Scientist: The target is a helix-turn-helix domain-containing protein from Priestia: MPRPSNKRSKLGRFLEKHGYNRKQLGDMANLNRSTVTRLYNDSSYMPSGSTISKVMKALRKLDPSLKAEDFFDV

The starting nanobody is: QLQLVESGGGLVQAGGSLRLSCTASGFFAAEGWFRQGPGKEREFVASIEILRRRTYYADSVKGRFTISRDNAKNTLYLQMNSLKSEDTAVYYCATQVEYRGRLERVEDVDYWGKGTRVTVSS

All structures and binding effects here are computed predictions, not measurements.

Numbering each chain sequentially, the first variant puts E31M in the binder's CDR1 loop and E104T in CDR3. The start has no reliable pose to show contacts. How's predicted binding affected?

Colleague: Positively, so this becomes the parent. Neither new residue holds a target contact, so contacts don't explain the gain.

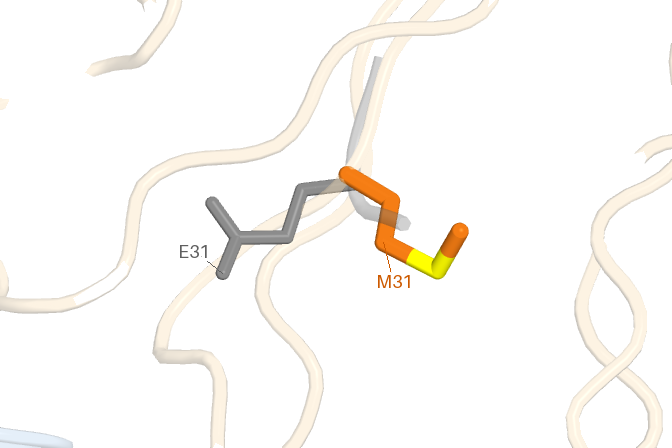
E31M, with the old binder overlaid on the new pose: old side chains are gray, new ones orange and target residues blue, though none is near enough here. Here and below, any dashes link polar atoms that lie close in one sampled model; a bond that most other predictions lack is treated as absent in the text.

Scientist: Binder G26 grazes target Y20 and Q24, and F28's backbone hydrogen-bonds to that tyrosine. Gain, loss or no change from G26Q with F28V?

Colleague: No real change is predicted, so the parent stays. V28 keeps the bond, which needs no particular side chain.

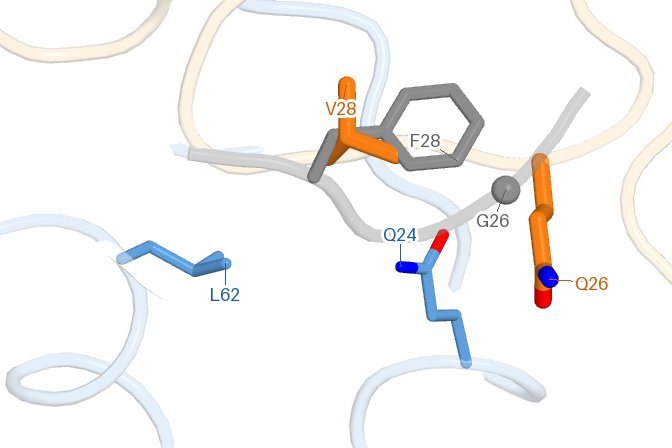
G26Q and F28V, with target Q24 and L62.

Scientist: In CDR2, R53 sits near the like-charged target K17. Binder Y99 bonds backbone to backbone with target K61 and rests on P64. Do R53Q and Y99D impair binding?

Colleague: No; predicted binding is intact, though neither is kept. Q53 meets target H18, and D99 preserves both of the tyrosine's contacts.

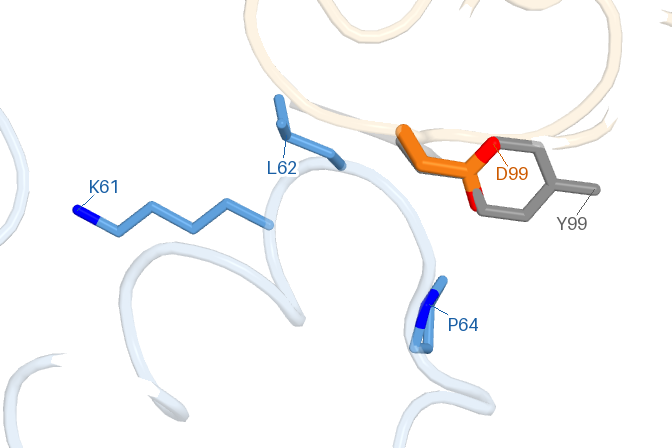
Y99D, with target K61, L62 and P64.

Scientist: Binder R100 has no lasting target contact. How's binding affected by R100K?

Colleague: It isn't, really, in the prediction. Lysine keeps the charge and finds no partner either. The parent stands.

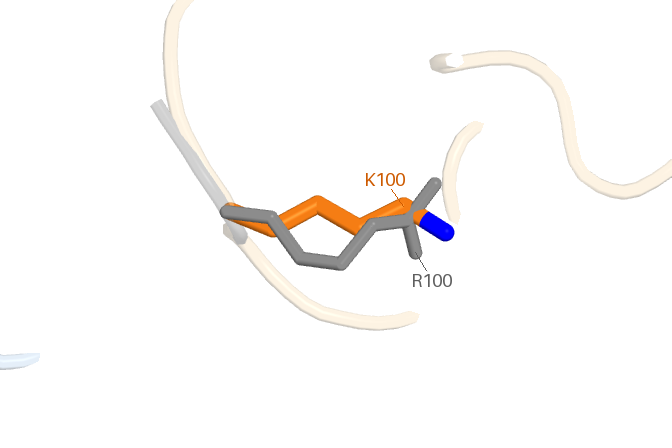
R100K, with no target residue near enough to draw.

Scientist: Binder E98 lies against target K61, beside Y99's backbone bond. Gain, loss or no change from E98Y with Y99W?

Colleague: A predicted loss, with no dependable pose, so both are dropped. Two enlarged neighbors may crowd that backbone pairing.

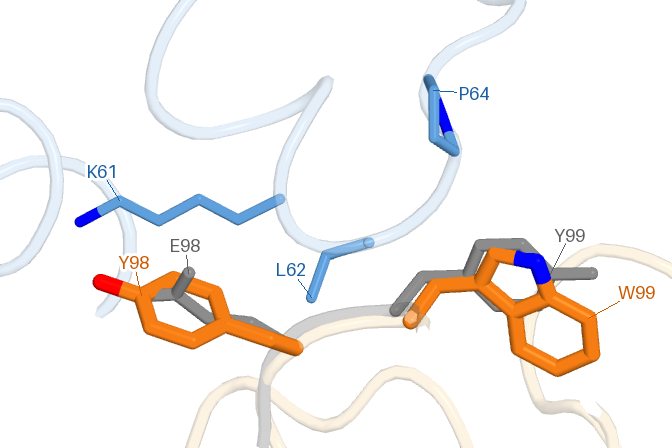
E98Y and Y99W, with target K61, L62 and P64.

Scientist: Binder F27 nestles among target Y20, Q24, M28 and L62, while V97 brushes target K61 and L62. Do F27Y and V97T impair binding?

Colleague: No; modelled binding holds level, and the parent stays. Y27 hydrogen-bonds to target Q24's backbone but loses L62, perhaps an even trade.

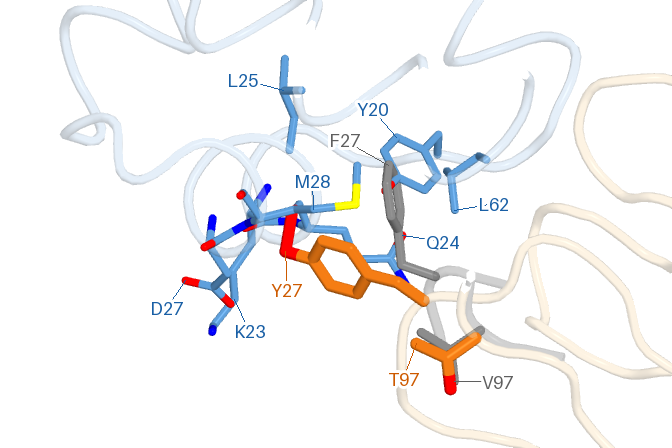
F27Y and V97T, with target residues including Y20, Q24, M28 and L62.

Scientist: Binder A29 shares target L62 with F27. How's predicted binding affected by F27M with A29M?

Colleague: Very negatively; the pose becomes uncertain and the pair is discarded. Either losing the ring or squeezing methionine into alanine's space could be responsible.

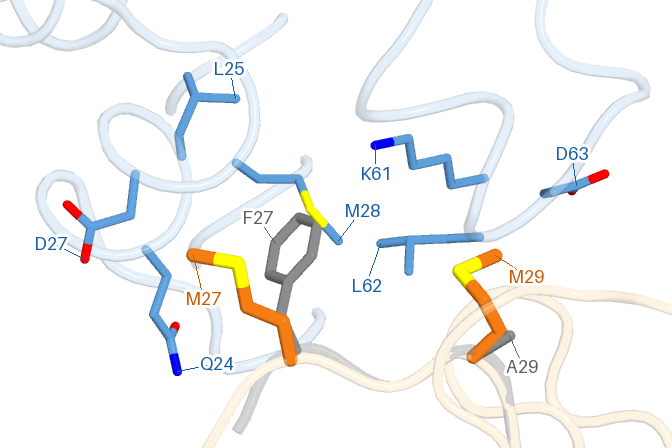
F27M and A29M overlaid on the parent's pose, with target residues including Q24, M28 and L62.

Scientist: Next, F27M comes with G26P beside target Q24, R53K near target K17, and Y99M against target P64. Gain, loss or no change?

Colleague: No change to speak of is predicted, so none is kept. M27 reaches the same residues as phenylalanine, which makes A29M the likelier cause of the previous loss, although it isn't tested alone.

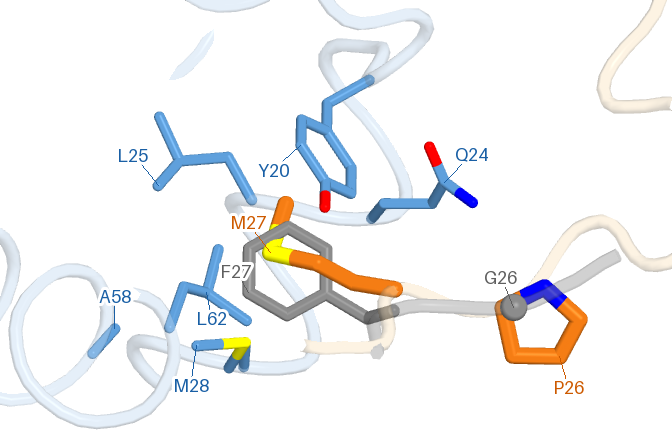
F27M and G26P, with target residues including Y20, Q24, M28 and L62.

Scientist: Binder A30 makes no persistent target contact. Does A30S impair binding?

Colleague: No; expected binding is about the same, and the parent remains. S30 has no steady partner either, and binder N71 loses its hydrogen bond to target K17's backbone at little apparent cost.

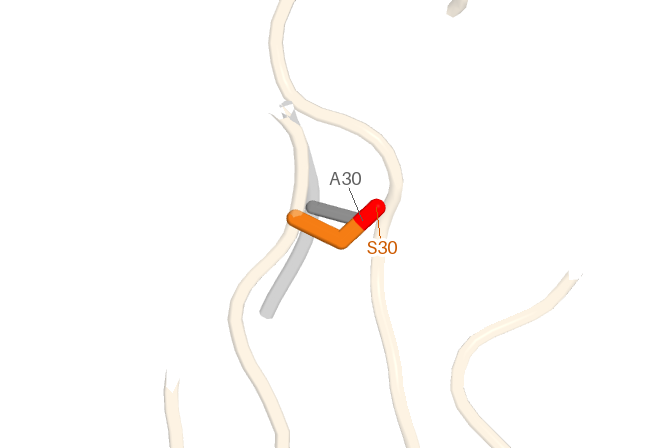
A30S, with no target residue near enough to draw.

Scientist: R53E reverses the charge near target K17, and Y99W enlarges the ring on target P64. How's predicted binding affected?

Colleague: Hardly at all, so neither carries forward. E53 only skims target K17 and H18. W99 keeps the backbone bond and packing, suggesting that the earlier loss with E98Y comes from that mutation or the combination.

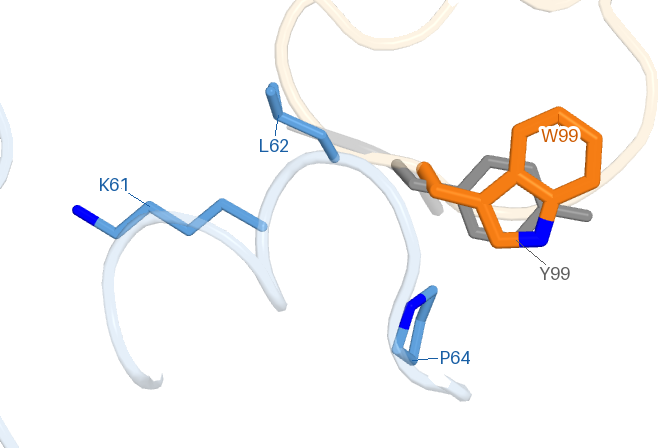
Y99W, with target K61, L62 and P64.

Scientist: In CDR2, L51 sits against target F14, H18, Y20, L62 and D63, while CDR3's V97 just reaches target K61 and L62. Gain, loss or no change from L51V with V97L?

Colleague: A large predicted gain, giving a new parent. V51 keeps the same partners, and L97 only grazes target K61. New hydrogen bonds join binder S25 to target Q24 and binder I50's backbone to target H18. The shorter valine may let the loops settle closer, but neither mutation is isolated.

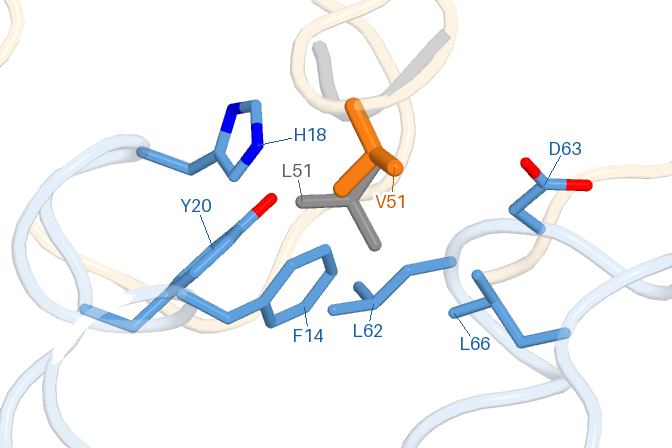
L51V, with target residues including F14, H18, Y20, L62 and D63.

Scientist: Binder F27 now also reaches target A58. Does binding suffer from F27I, together with G26N beside target Q24, V51Y against target F14, and Y99V on target P64?

Colleague: Yes, severely in the prediction, and the variant is dropped. No reliable pose emerges. Tyrosine may be too big for position 51, or branched isoleucine may fit poorly at 27.

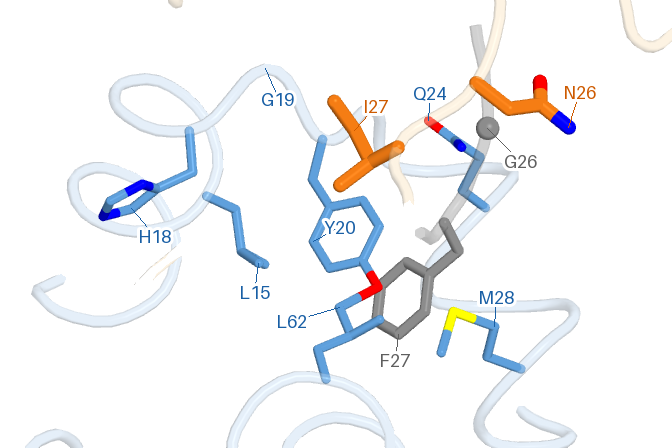
F27I and G26N, with target residues including Y20, Q24, M28 and L62.

Scientist: Binder G26 lightly touches target Y20 and Q24, as L97 does target K61. How's modelled binding affected by G26T with L97Y?

Colleague: Very negatively, so the parent stays. T26 skims target Q24, and Y97 target M28. The hydrogen bonds from binder S25 and I50 vanish, and F27 loses target A58. Added bulk may push the loops out of place.

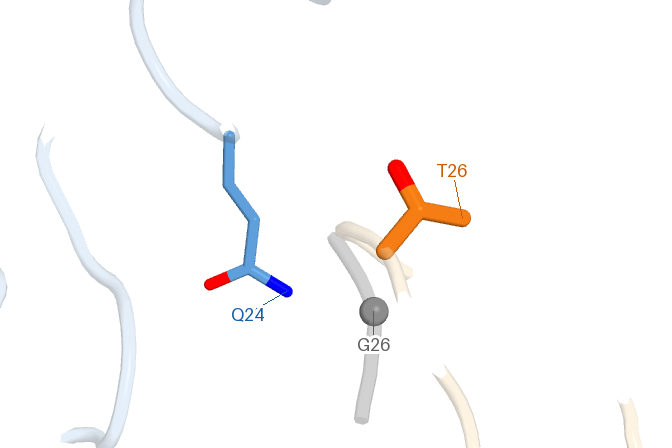
G26T, with target Q24.

Scientist: Binder A30 and R100 lack steady partners, R53 is near target K17, and E98 rests on target K61. Gain, loss or no change from A30S, R53G, E98P and R100K?

Colleague: A computed gain, and all four enter the parent. P98 and L97 both pack against target K61, though V51 loses target L62. A30S and R100K are each neutral on an earlier parent, so proline may be stiffening CDR3, or glycine relaxing CDR2. Charge relief alone seems insufficient, since variants with Q53 or E53 bring no gain.

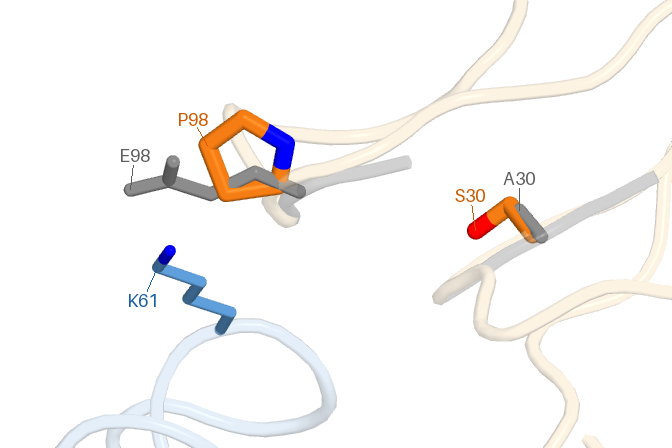
E98P and A30S, with target K61.

Scientist: Binder R52 forms a salt bridge with target D63, while G26, F27 and F28 gather around target Y20. Do G26S, F27Q, F28M and R52S impair binding?

Colleague: Yes, predicted binding falls sharply, with no trustworthy pose, and none is kept. Putting a polar amide in a greasy pocket and removing the bridging charge could both hurt.

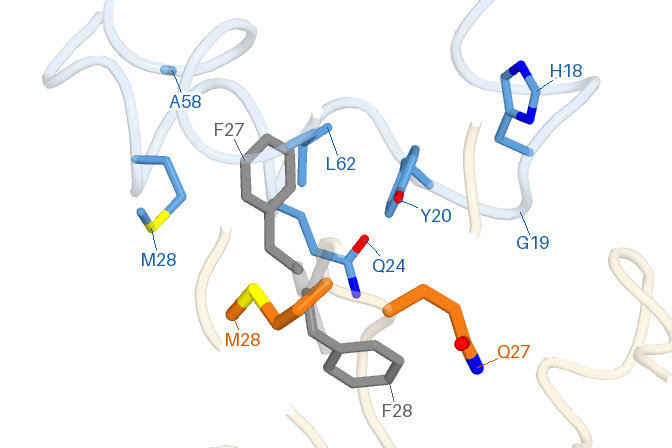
F27Q and F28M overlaid on the parent's pose, with target residues including Y20, M28, A58 and L62.

Scientist: F27R and R52T alter that same pocket residue and the partner of target D63. How's predicted binding affected?

Colleague: Very negatively, again without a settled pose, so the parent stands. Burying a charge is usually costly, but the bridging arginine goes too, and the effects can't be separated.

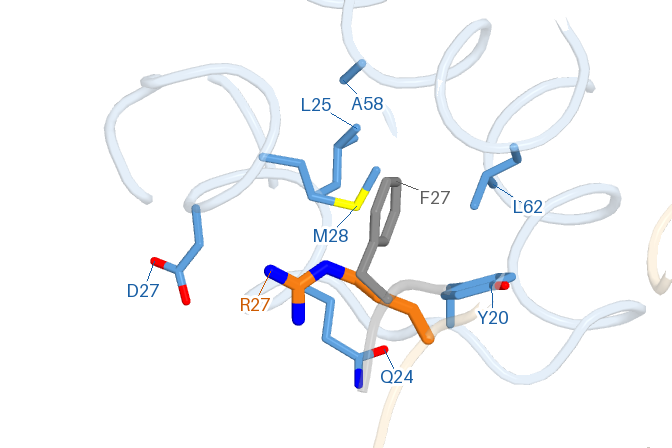
F27R, with target residues including Y20, M28, A58 and L62.

Scientist: Binder F27 contacts target Y20, Q24, M28, A58 and L62. Gain, loss or no change from F27W alone?

Colleague: A predicted gain, and it joins the parent. Tryptophan keeps those partners, adds target L15, L25 and L59, and hydrogen-bonds to A58's backbone. The larger ring seems to fill the hydrophobic pocket between the helices better, while offering an NH donor that phenylalanine lacks.

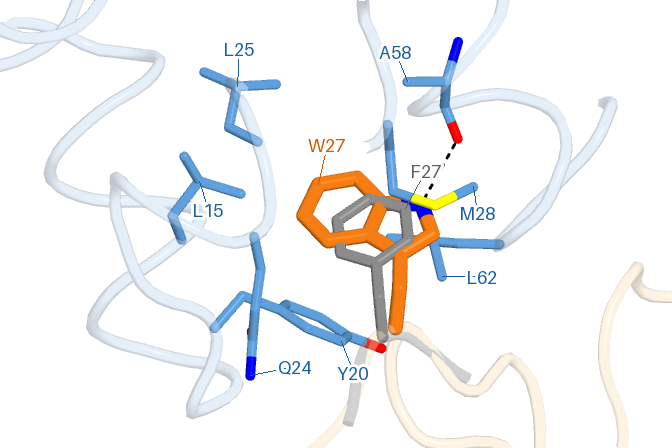
F27W, with target L15, Y20, Q24, L25, M28, A58 and L62.

Scientist: W27F puts phenylalanine back in that pocket, alongside S30A, E49Q and R102K at binder positions without stable contacts. Do they impair binding?

Colleague: Yes, modelled binding is impaired, so they're dropped. F27 loses target L15, L59 and the bond to A58. The other three still make no steady contact, so the smaller ring is the likely cause.

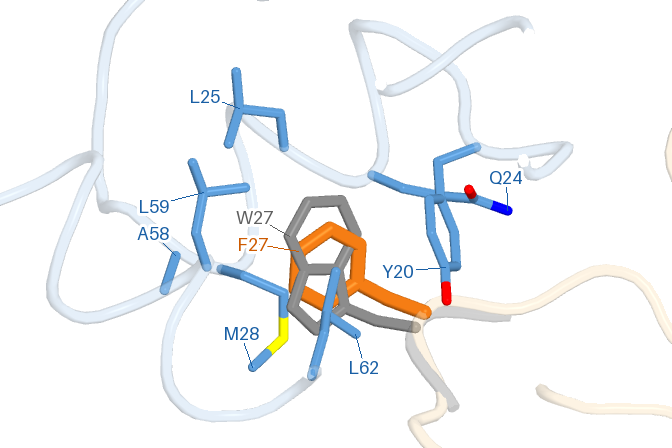
W27F, with target residues including L25, M28, A58, L59 and L62.

Scientist: Binder G26 still brushes target Y20 and Q24. How's predicted binding affected by G26N alone?

Colleague: Negatively, so glycine stays. N26 only grazes target Q24, and binder S25 loses its hydrogen bond there. Glycine's flexibility may permit that bond, which would explain why variants with glutamine or proline are tolerated before it forms.

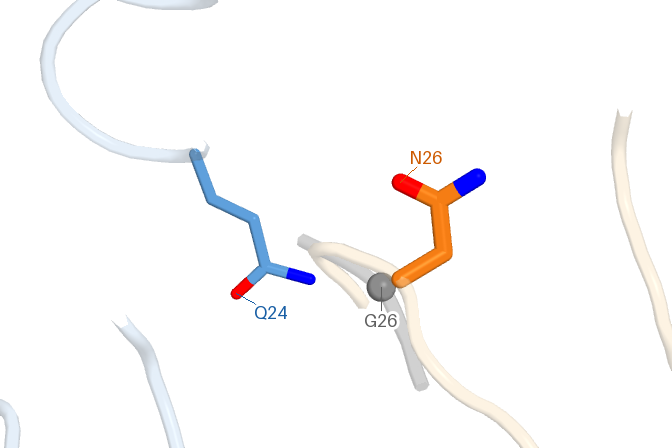
G26N, with target Q24.

Scientist: Which design comes out best overall?

Colleague: The one carrying F27W, A30S, E31M, L51V, R53G, V97L, E98P, R100K and E104T. It has a confidently modelled interface and is predicted to bind far better than the start: QLQLVESGGGLVQAGGSLRLSCTASGWFASMGWFRQGPGKEREFVASIEIVRGRTYYADSVKGRFTISRDNAKNTLYLQMNSLKSEDTAVYYCATQLPYKGRLTRVEDVDYWGKGTRVTVSS

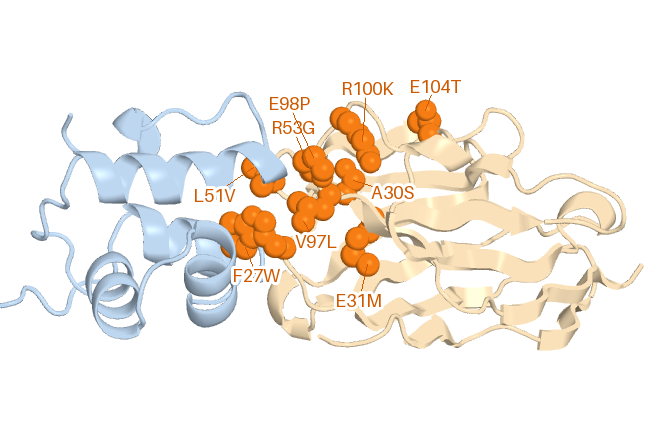
The final complex, with the target pale blue, the binder pale orange and side chains that differ from the start as orange spheres.

Scientist: What does this target want from a binder?

Colleague: In CDR1, the predictions favor a large hydrophobic residue at 27, preferably tryptophan, filling the pocket and bonding to target A58. Around it, they favor S25 bonding to target Q24, glycine at 26, residue 28's backbone bonding to target Y20, and a small alanine at 29 against target L62.

In CDR2, they favor compact V51 against target F14 and D63, with positive R52 bridging to that aspartate. Binder I50, R69 and N71 add hydrogen bonds to target H18 and K17. In CDR3, nonpolar L97 and P98 rest on target K61, while 99 bonds through its backbone and accepts varied side chains.

They disfavor replacing G26 once S25's bond forms. Glutamine or arginine at 27, losing R52, and bulky residues at 29, 51, 97 or 98 also look worth avoiding, though those warnings all come from variants with several mutations.